# An antibody Fv against shikimate kinase

The target was shikimate kinase from Phascolarctobacterium.

Target sequence: MKNIVLIGMPGCGKSTFGKRMAKRLQLPFYDADTVLEEREQRTIKAFFAESEDAFRAAETRTLAYLAECDGAVIATGGGAVKRAENMELLKRGGVVVFIDRKPENIIGCIAGDARPLLAADKQKLYTLYNERIALYRRYADYTIDNNGDFGRVLHELLNIAAKLEG

Starting Fv, with each chain numbered sequentially: VH: EVQLQQSGAELVRAGSSVKMSCKASGYTFTHYQMNWVKQRPGQGLEWIGYIWINFGWIKYNEKFKGKTTLTVDKSSSTAYMQLRSLTSEDSAVYFCARMPSIGGFDERDYWGQGTTLTVSS VL: DIQMTQTTSSLSASLGDRVTISCRASQDIDNRLNWYQQKPDGTVSLLIYYANNLQSGVPSRFSGSGSGTDYSLTISNLEQEDIATYFCQQYIGGSRTFGGGTKLEIK

Here is the predicted structure of the unmutated complex.
Amino acid sequence: MKNIVLIGMPGCGKSTFGKRMAKRLQLPFYDADTVLEEREQRTIKAFFAESEDAFRAAETRTLAYLAECDGAVIATGGGAVKRAENMELLKRGGVVVFIDRKPENIIGCIAGDARPLLAADKQKLYTLYNERIALYRRYADYTIDNNGDFGRVLHELLNIAAKLEG
Amino acid sequence: EVQLQQSGAELVRAGSSVKMSCKASGYTFTHYQMNWVKQRPGQGLEWIGYIWINFGWIKYNEKFKGKTTLTVDKSSSTAYMQLRSLTSEDSAVYFCARMPSIGGFDERDYWGQGTTLTVSS
Amino acid sequence: DIQMTQTTSSLSASLGDRVTISCRASQDIDNRLNWYQQKPDGTVSLLIYYANNLQSGVPSRFSGSGSGTDYSLTISNLEQEDIATYFCQQYIGGSRTFGGGTKLEIK
């Protein structure tokens, strides 16, 4: 069975929807960042303190392992698309689904509303989205719009899974 | 419902080995880790190790390397723990547990009822 | 290896009290910390995961706080059913280490 690989921005719902999808389909769920930390015996924070390249190398090693799964739901880190090697590994046995959530909706969810985000923090999130949206679209086999109802997103994910079985 | 059913109490002689079991039901056994925990009478919990069943990855607490062997039988959804070269220090209750070790994504832990091991001289 | 210290091994409190149980890690564990409850009958269950997230089905009088090396479990409005031993557990780097436990008794 092909893996179902979720890509998208930090805060787009990859883990939330991935867990729900995996539970409904009775498939294993893996958050790549969590698997990375357990396998490497280091936190992502510690990797970045060394260098971003150190983290990206560990990320590629982790995704190489996850790509060997048979019928898993895999939530990737937001920057997994930055290395073409990662996406080549994941596409060999998997279908890539981009969960597209606009920065304004990510900001709204995170902030709750106790205090407004600084304009610089909002701008960084928009900058990140603009830098990566072309990569997400390039590698996606399917795109799901997560700027509305939670139940609709899960329904669309389950429909994609049904197509893979048919 | 999720259940972890452990094998019964064991009374064994010092120097021997013992193998205890933990049978999982109510979920897909191979999708999760299985952890083992030791608790001596009147003392705290001590993590022994886990097996990440789908990958076959095993991690031991350093204190238990050489003392313990963790295995699974995927066809019967059963995890096993063997302890060797038993001493009185090994007398304890041993739990199997499914812990939320992957970022809490599963949200719920499940514990077996414990297996009491008594090591006699 | 990461050491987890609960300096208070036992604690007595009255019904309705607010109780705080402390846990310190020997190094920064970046919130990779769980709190477990063990009832007198030996039953173990998770209360708090990732330092401050309440497990489903756990009463809201339980809360977790802290960061870095210092973490706390707070029980507000202590009830009879809260008689138990409380363990913190770190899980950074794939290892798992429990603290020594804090036994809570009702006066």
């Amino acid at each position: 069975m092909k893996n179902i690989v979720l890509i998208g921005m930090p805060g787009c719902g990859k883990s939330t929807f991935g867990k729900r999808m995996a539970k409904r389909l009775q498939l294993p769920f893996y958050d790549a960042d969590t698997v990375l930390e357990e396998r490497e015996q280091r936190t992502i924070k510690a990797f970045f303190a060394e260098s971003e390249d150190a983290f990206r190398a560990a990320e590629t090693r982790t995704l190489a392992y996850l790509a060997e799964c048979d019928g898993a739901v895999i939530a990737t880190g937001g920057g997994a698309v930055k290395r073409a090697e990662n996406m080549e590994l994941l596409k060999r046995g998997g279908v890539v689904v981009f969960i597209d959530r606009k920065p304004e909706n990510i900001i709204g969810c995170i902030a709750g509303d106790a205090r407004p985000l600084l304009a610089a923090d909002k701008q960084k999130l928009y900058t990140l989205y603009n830098e990566r949206i072309a990569l997400y679209r390039r590698y996606a086999d399917y795109t799901i719009d997560n700027n509305g109802d939670f139940g609709r997103v899960l329904h669309e994910l389950l429909n994609i899974a049904a197509k893979l079985e048919g | 419902e999720v259940q972890l059913q452990q094998s019964g109490a064991e009374l064994v002689r010092a120097g021997s080995s013992v193998k205890m079991s933990c049978k999982a039901s109510g979920y897909t056994f191979t999708h999760y880790q299985m952890n083992w925990v030791k608790q001596r009478p009147g003392q705290g919990l001590e993590w022994i190790g886990y097996i990440w069943i789908n990958f076959g990855w095993i991690k031991y607490n350093e204190k238990f390397k050489g003392k313990t062997t963790l295995t699974v039988d995927k066809s019967s959804s059963t995890a096993y723990m063997q302890l060797r070269s038993l001493t009185s220090e090994d007398s304890a209750v041993y739990f199997c547990a499914r812990m939320p070790s992957i970022g809490g994504f599963d949200e719920r832990d499940y514990w077996g009822q414990g297996t009491t091991l008594t090591v006699s001289s | 290896d990461i050491q987890m210290t609960q300096t208070t091994s036992s604690l007595s409190a009255s019904l309705g009290d607010r109780v705080t149980i402390s846990c310190r890690a020997s190094q920064d564990i970046d919130n990779r910390l769980n709190w477990y409850q063990q009832k007198p009958d030996g039953t173990v269950s998770l209360l708090i995961y990732y330092a401050n997230n309440l497990q489903s089905g756990v009463p809201s009088r339980f809360s977790g706080s802290g960061s870095g090396t210092d973490y706390s479990l707070t029980i507000s409005n202590l009830e009879q059913e809260d008689i138990a031993t409380y363990f913190c557990q770190q899980y950074i780097g794939g290892s798992r280490t429990f603290g020594g436990g804090t036994k809570l008794e009702i006066k």

Every structure and binding effect described here is a computed estimate, not a measurement.

## Trial 1

Heavy-chain F to Y at position 55, together with light-chain D to H at position 30, gave a far poorer predicted binder than the starting design. Heavy-chain F55 had rested against target Y30 and C69, while light-chain D30 only grazed target K45. The variant could not be placed reliably on the target, and the mutations could not be judged separately.

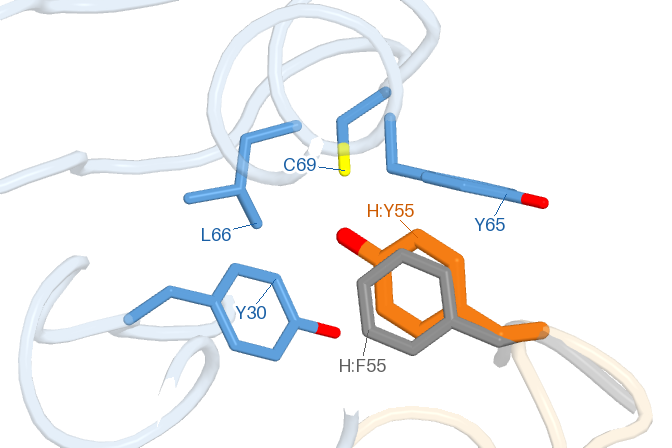
Heavy-chain F to Y at position 55, overlaid on the earlier pose near target Y30, Y65, L66 and C69, with the old side chain gray, the new one orange and target residues blue. Throughout, dashed lines are the polar contacts of just the one model drawn; the text goes by what most predictions agree on, which may be fewer bonds.

## Trial 2

With heavy-chain G to S at position 104, predicted affinity was essentially unchanged. The glycine, in CDR-H3, had no consistent target contact, and serine merely brushed target K19. The starting design remained the current lead.

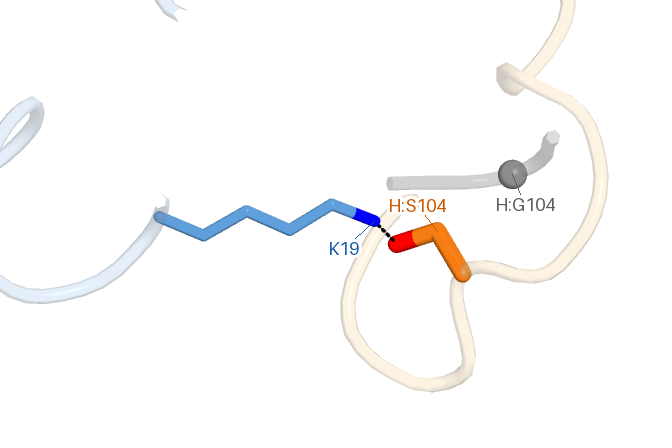
Heavy-chain G to S at position 104, beside target K19.

## Trial 3

Predicted affinity fell sharply with heavy-chain H to I at position 31 and N to L at position 54. Heavy-chain H31 had lain against target L27 and P28, and heavy-chain N54 had hydrogen-bonded to target Y30. A leucine side chain cannot make that bond, although either mutation might have been responsible. No dependable binding pose emerged, and both were discarded.

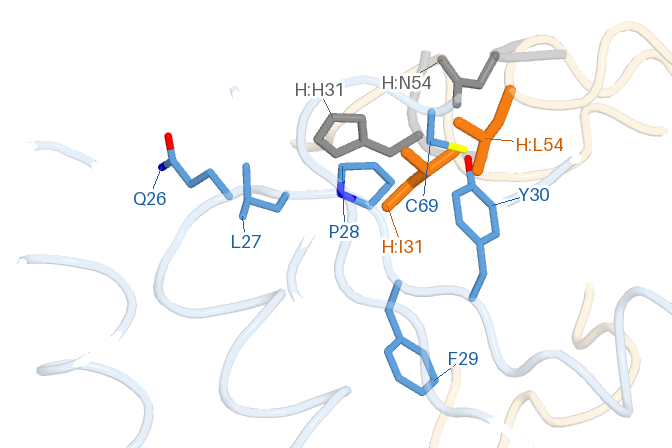
Heavy-chain H to I at position 31 and N to L at position 54, overlaid on the earlier pose near target L27, P28 and Y30.

## Trial 4

Light-chain G to A at position 93 increased predicted affinity. The glycine, in CDR-L3, had only skimmed target E37, E38, Q41 and R42, whereas alanine settled against the loop residues Q41 and R42. Its methyl group plausibly filled a gap there. Heavy-chain F55 also gained contact with target Y65, and heavy-chain W57 hydrogen-bonded to that tyrosine. This variant became the current lead.

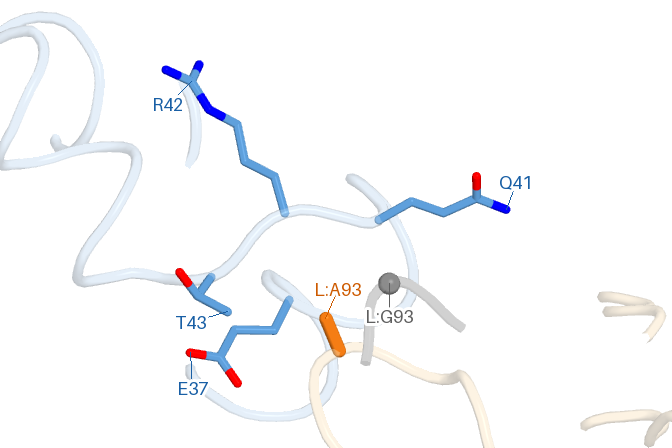
Light-chain G to A at position 93, with target E37, Q41, R42 and T43.

## Trial 5

Light-chain I to Q at position 92 left predicted binding about level. Both side chains leaned on target T43, suggesting that this contact did not require a hydrophobic residue. Light-chain R96 gained a salt bridge to target E38 without evident benefit, and the mutation was not kept.

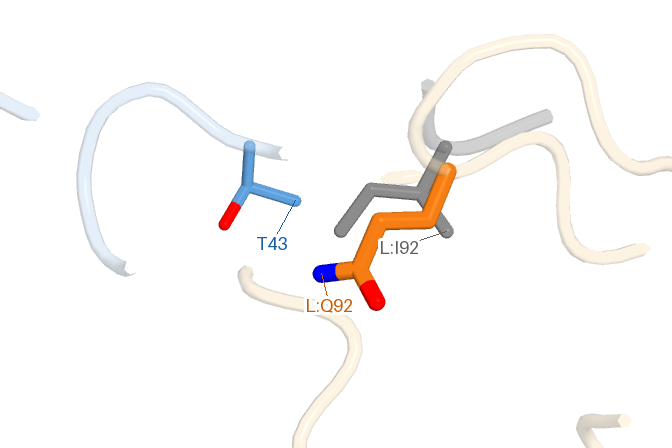
Light-chain I to Q at position 92, beside target T43.

## Trial 6

A variant with heavy-chain H to S at position 31 and light-chain R to H at position 96 was predicted to bind much more weakly. In the current lead, heavy-chain H31 covered target L27 and P28, while light-chain R96 lay just within reach of target E38. Lost ring contact or lost positive charge could have mattered, but the variant had no trustworthy pose to decide between them. Both mutations were dropped.

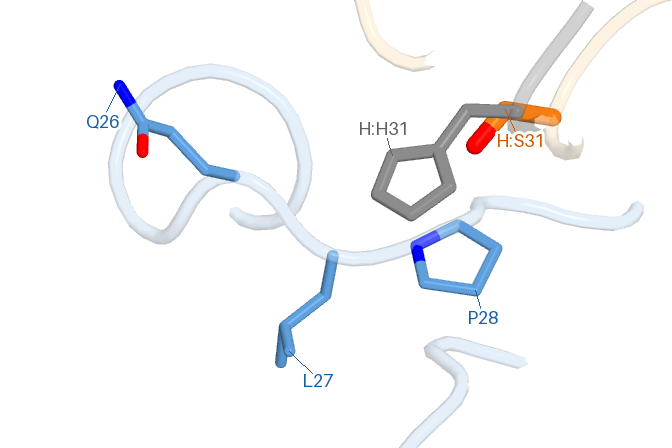
Heavy-chain H to S at position 31, with target Q26, L27 and P28.

## Trial 7

Heavy-chain F to Y at position 55, this time alone, lowered predicted affinity steeply. The phenylalanine had nestled among target Y30, Y65 and L66, and the variant yielded no convincing pose. The added hydroxyl probably crowded this largely hydrophobic patch or lacked a hydrogen-bond partner. The mutation was rejected, and it may also account for trial 1.

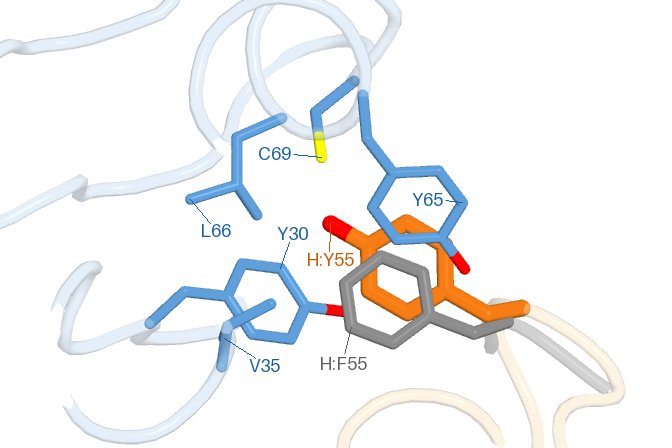
Heavy-chain F to Y at position 55, with target Y30, Y65 and L66.

## Trial 8

Light-chain R to L at position 32 produced a much poorer predicted binder. The arginine, in CDR-L1, had formed a salt bridge with target E37, which uncharged leucine cannot do. The variant's placement was uncertain, consistent with this charge pair helping to anchor the Fv. Arginine was retained.

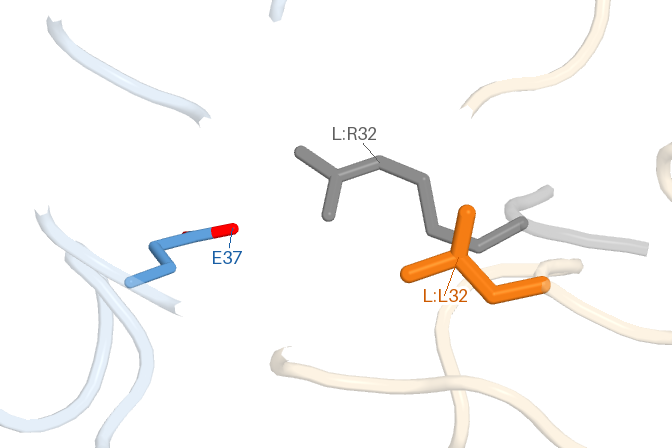
Light-chain R to L at position 32, beside target E37.

## Trial 9

Predicted affinity rose with heavy-chain F to E at position 105. The phenylalanine had made a backbone hydrogen bond to target K19, whereas glutamate formed a salt bridge with target R20. Heavy-chain D106 also paired with R20, and heavy-chain G103 made a backbone hydrogen bond to K19.

An acidic CDR-H3 apparently suited this basic stretch of helix, outweighing contacts lost between heavy-chain F55 and target L66 and between light-chain A93 and target R42. The variant became the current lead.

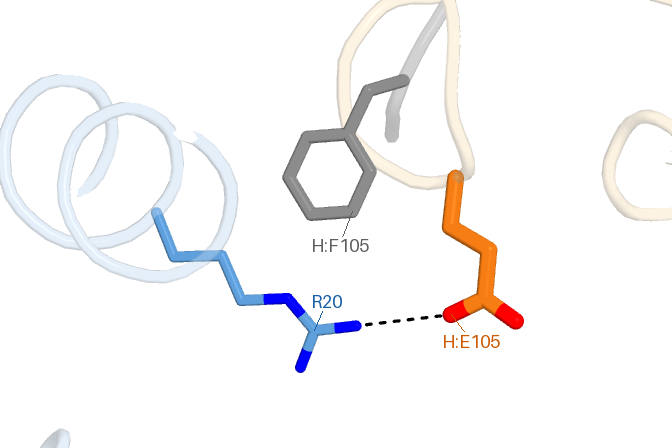
Heavy-chain F to E at position 105, near target R20, with the old binder overlaid on the new pose.

## Trial 10

Combining heavy-chain I to E at position 102 with light-chain A to L at position 93 gave a better predicted binder. Heavy-chain I102 had sat against target D31, while the glutamate only grazed target K19. Light-chain A93 had contacted target E37 and Q41; leucine extended this to R42 and T43 and made a backbone hydrogen bond to Q41.

Heavy-chain W57 gained contact with target E38, although heavy-chain G103 lost its bond to target K19 and light-chain I92 left target T43. Fuller packing by leucine was a plausible contributor, but neither mutation was tested alone. Both entered the current lead.

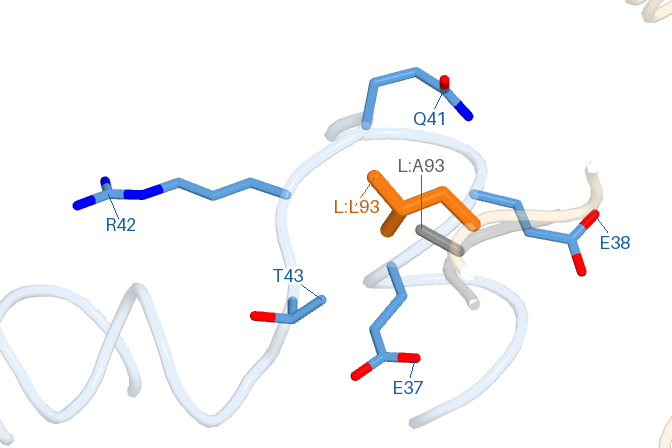
Light-chain A to L at position 93, with target E37, Q41, R42 and T43.

## Trial 11

With light-chain L to Y at position 93, the Fv was expected to be a far weaker binder. Tyrosine kept the backbone bond to target Q41 and the contacts with Q41, R42 and T43, but lost E37. Heavy-chain F55 reached target C69, while heavy-chain W57 left target E38 and light-chain D28 lost its salt bridge to target K45. The bulky ring may have unsettled the surrounding interface, so leucine stayed.

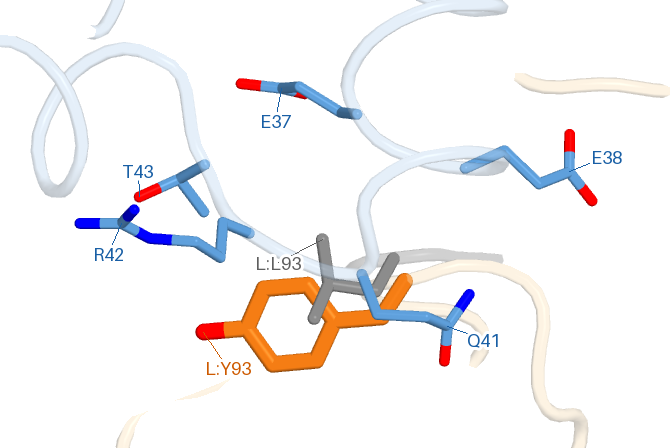
Light-chain L to Y at position 93, with target E37, Q41, R42 and T43.

## Trial 12

Heavy-chain Y to M at position 50, paired with light-chain L to Q at position 93, greatly decreased predicted affinity. Heavy-chain Y50 had hydrogen-bonded to target E38, which methionine scarcely reached. The glutamine still contacted target Q41 and R42, but lost E37, T43 and the backbone bond.

Heavy-chain W57 also left target E38. New interactions, including heavy-chain W52 bonding to target E38 and heavy-chain E102 pairing with target K19, evidently did not compensate. Either mutation could have caused the decline, and neither was kept.

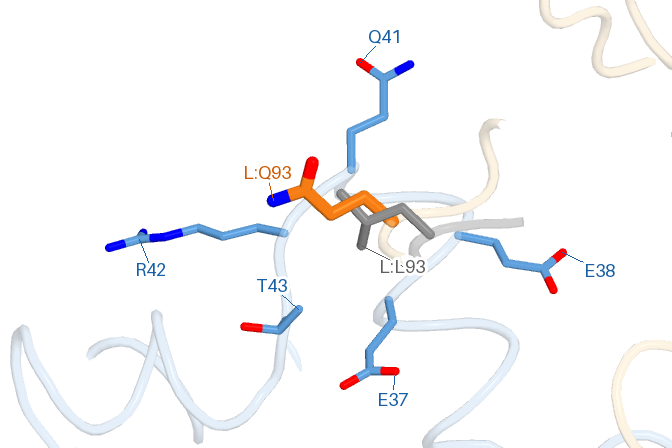
Light-chain L to Q at position 93, with target E37, Q41, R42 and T43.

## Trial 13

Heavy-chain F to L at position 55 made little difference to predicted affinity. Leucine kept contact with target Y30 but not Y65. Heavy-chain H31 reached target Q26 and light-chain I92 regained target T43, while heavy-chain K59 stopped resting on target Q41. Taken with the tyrosine result, this suggested that the site needed a nonpolar side chain more than an aromatic one. The current lead stood.

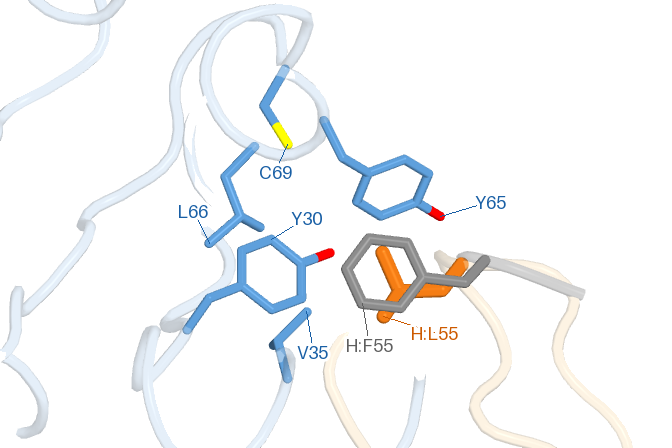
Heavy-chain F to L at position 55, with target Y30 and Y65.

## Trial 14

Predicted affinity held roughly steady with heavy-chain W to L at position 57 and light-chain Y to Q at position 50. Tryptophan had spanned target V35, E38, R39 and Y65, hydrogen-bonding to Y65; leucine kept only E38 and R39. Light-chain Y50 had touched target A114, whereas glutamine found no lasting partner.

Heavy-chain F55 gained target C69, and heavy-chain E102 formed a salt bridge with target K19. These may have offset the losses, though the contacts did not clearly explain the result. Neither mutation was adopted.

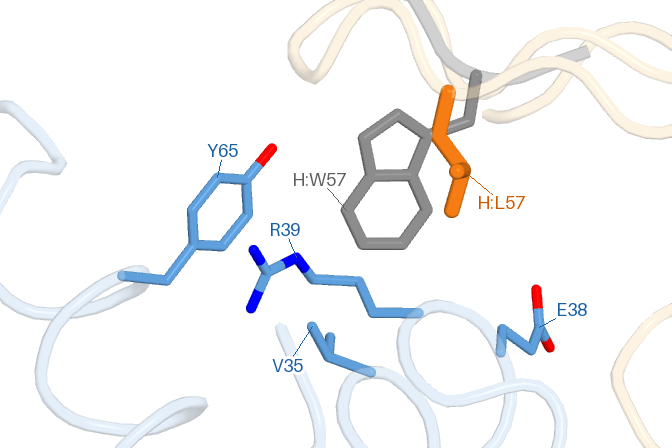
Heavy-chain W to L at position 57, with target V35, E38, R39 and Y65.

## The final design

The best design came from trial 10 and was predicted to bind far more tightly than the start, with a confidently modelled interface. It carried heavy-chain I to E at position 102 and F to E at position 105, plus light-chain G to L at position 93, reached through alanine.

Final sequence: VH: EVQLQQSGAELVRAGSSVKMSCKASGYTFTHYQMNWVKQRPGQGLEWIGYIWINFGWIKYNEKFKGKTTLTVDKSSSTAYMQLRSLTSEDSAVYFCARMPSEGGEDERDYWGQGTTLTVSS VL: DIQMTQTTSSLSASLGDRVTISCRASQDIDNRLNWYQQKPDGTVSLLIYYANNLQSGVPSRFSGSGSGTDYSLTISNLEQEDIATYFCQQYILGSRTFGGGTKLEIK

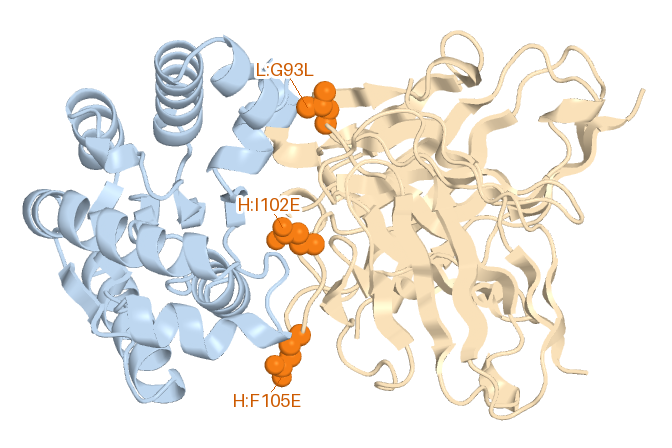
The final complex, with the target pale blue, the binder pale orange and side chains that differ from the start as orange spheres.

## What this target wants from a binder

The predictions favor complementary charges: acidic heavy-chain E105 and D106 facing target R20, and basic light-chain R32 facing target E37. The final model also paired light-chain D28 with target K45, and placed hydrogen bonds from heavy-chain Q33 and Y50 to target E38 and from heavy-chain N54 to target Y30.

For packing, they favor a nonpolar F or L at heavy-chain position 55, beside target Y30, and an aliphatic residue at light-chain position 93, against the target's Q41 to T43 loop. Heavy-chain W52 and W57 covered the helix around target V35 and E38, although W57 appeared replaceable in one paired trial. Heavy-chain position 104 and light-chain position 92 tolerated the polar residues tried.

The predictions argue against tyrosine at heavy-chain position 55 or light-chain position 93, and against trading light-chain R32 for a hydrophobic residue. They also favor keeping heavy-chain H31, Y50 and N54 and light-chain R96, though more tentatively, because those residues were only ever mutated alongside another.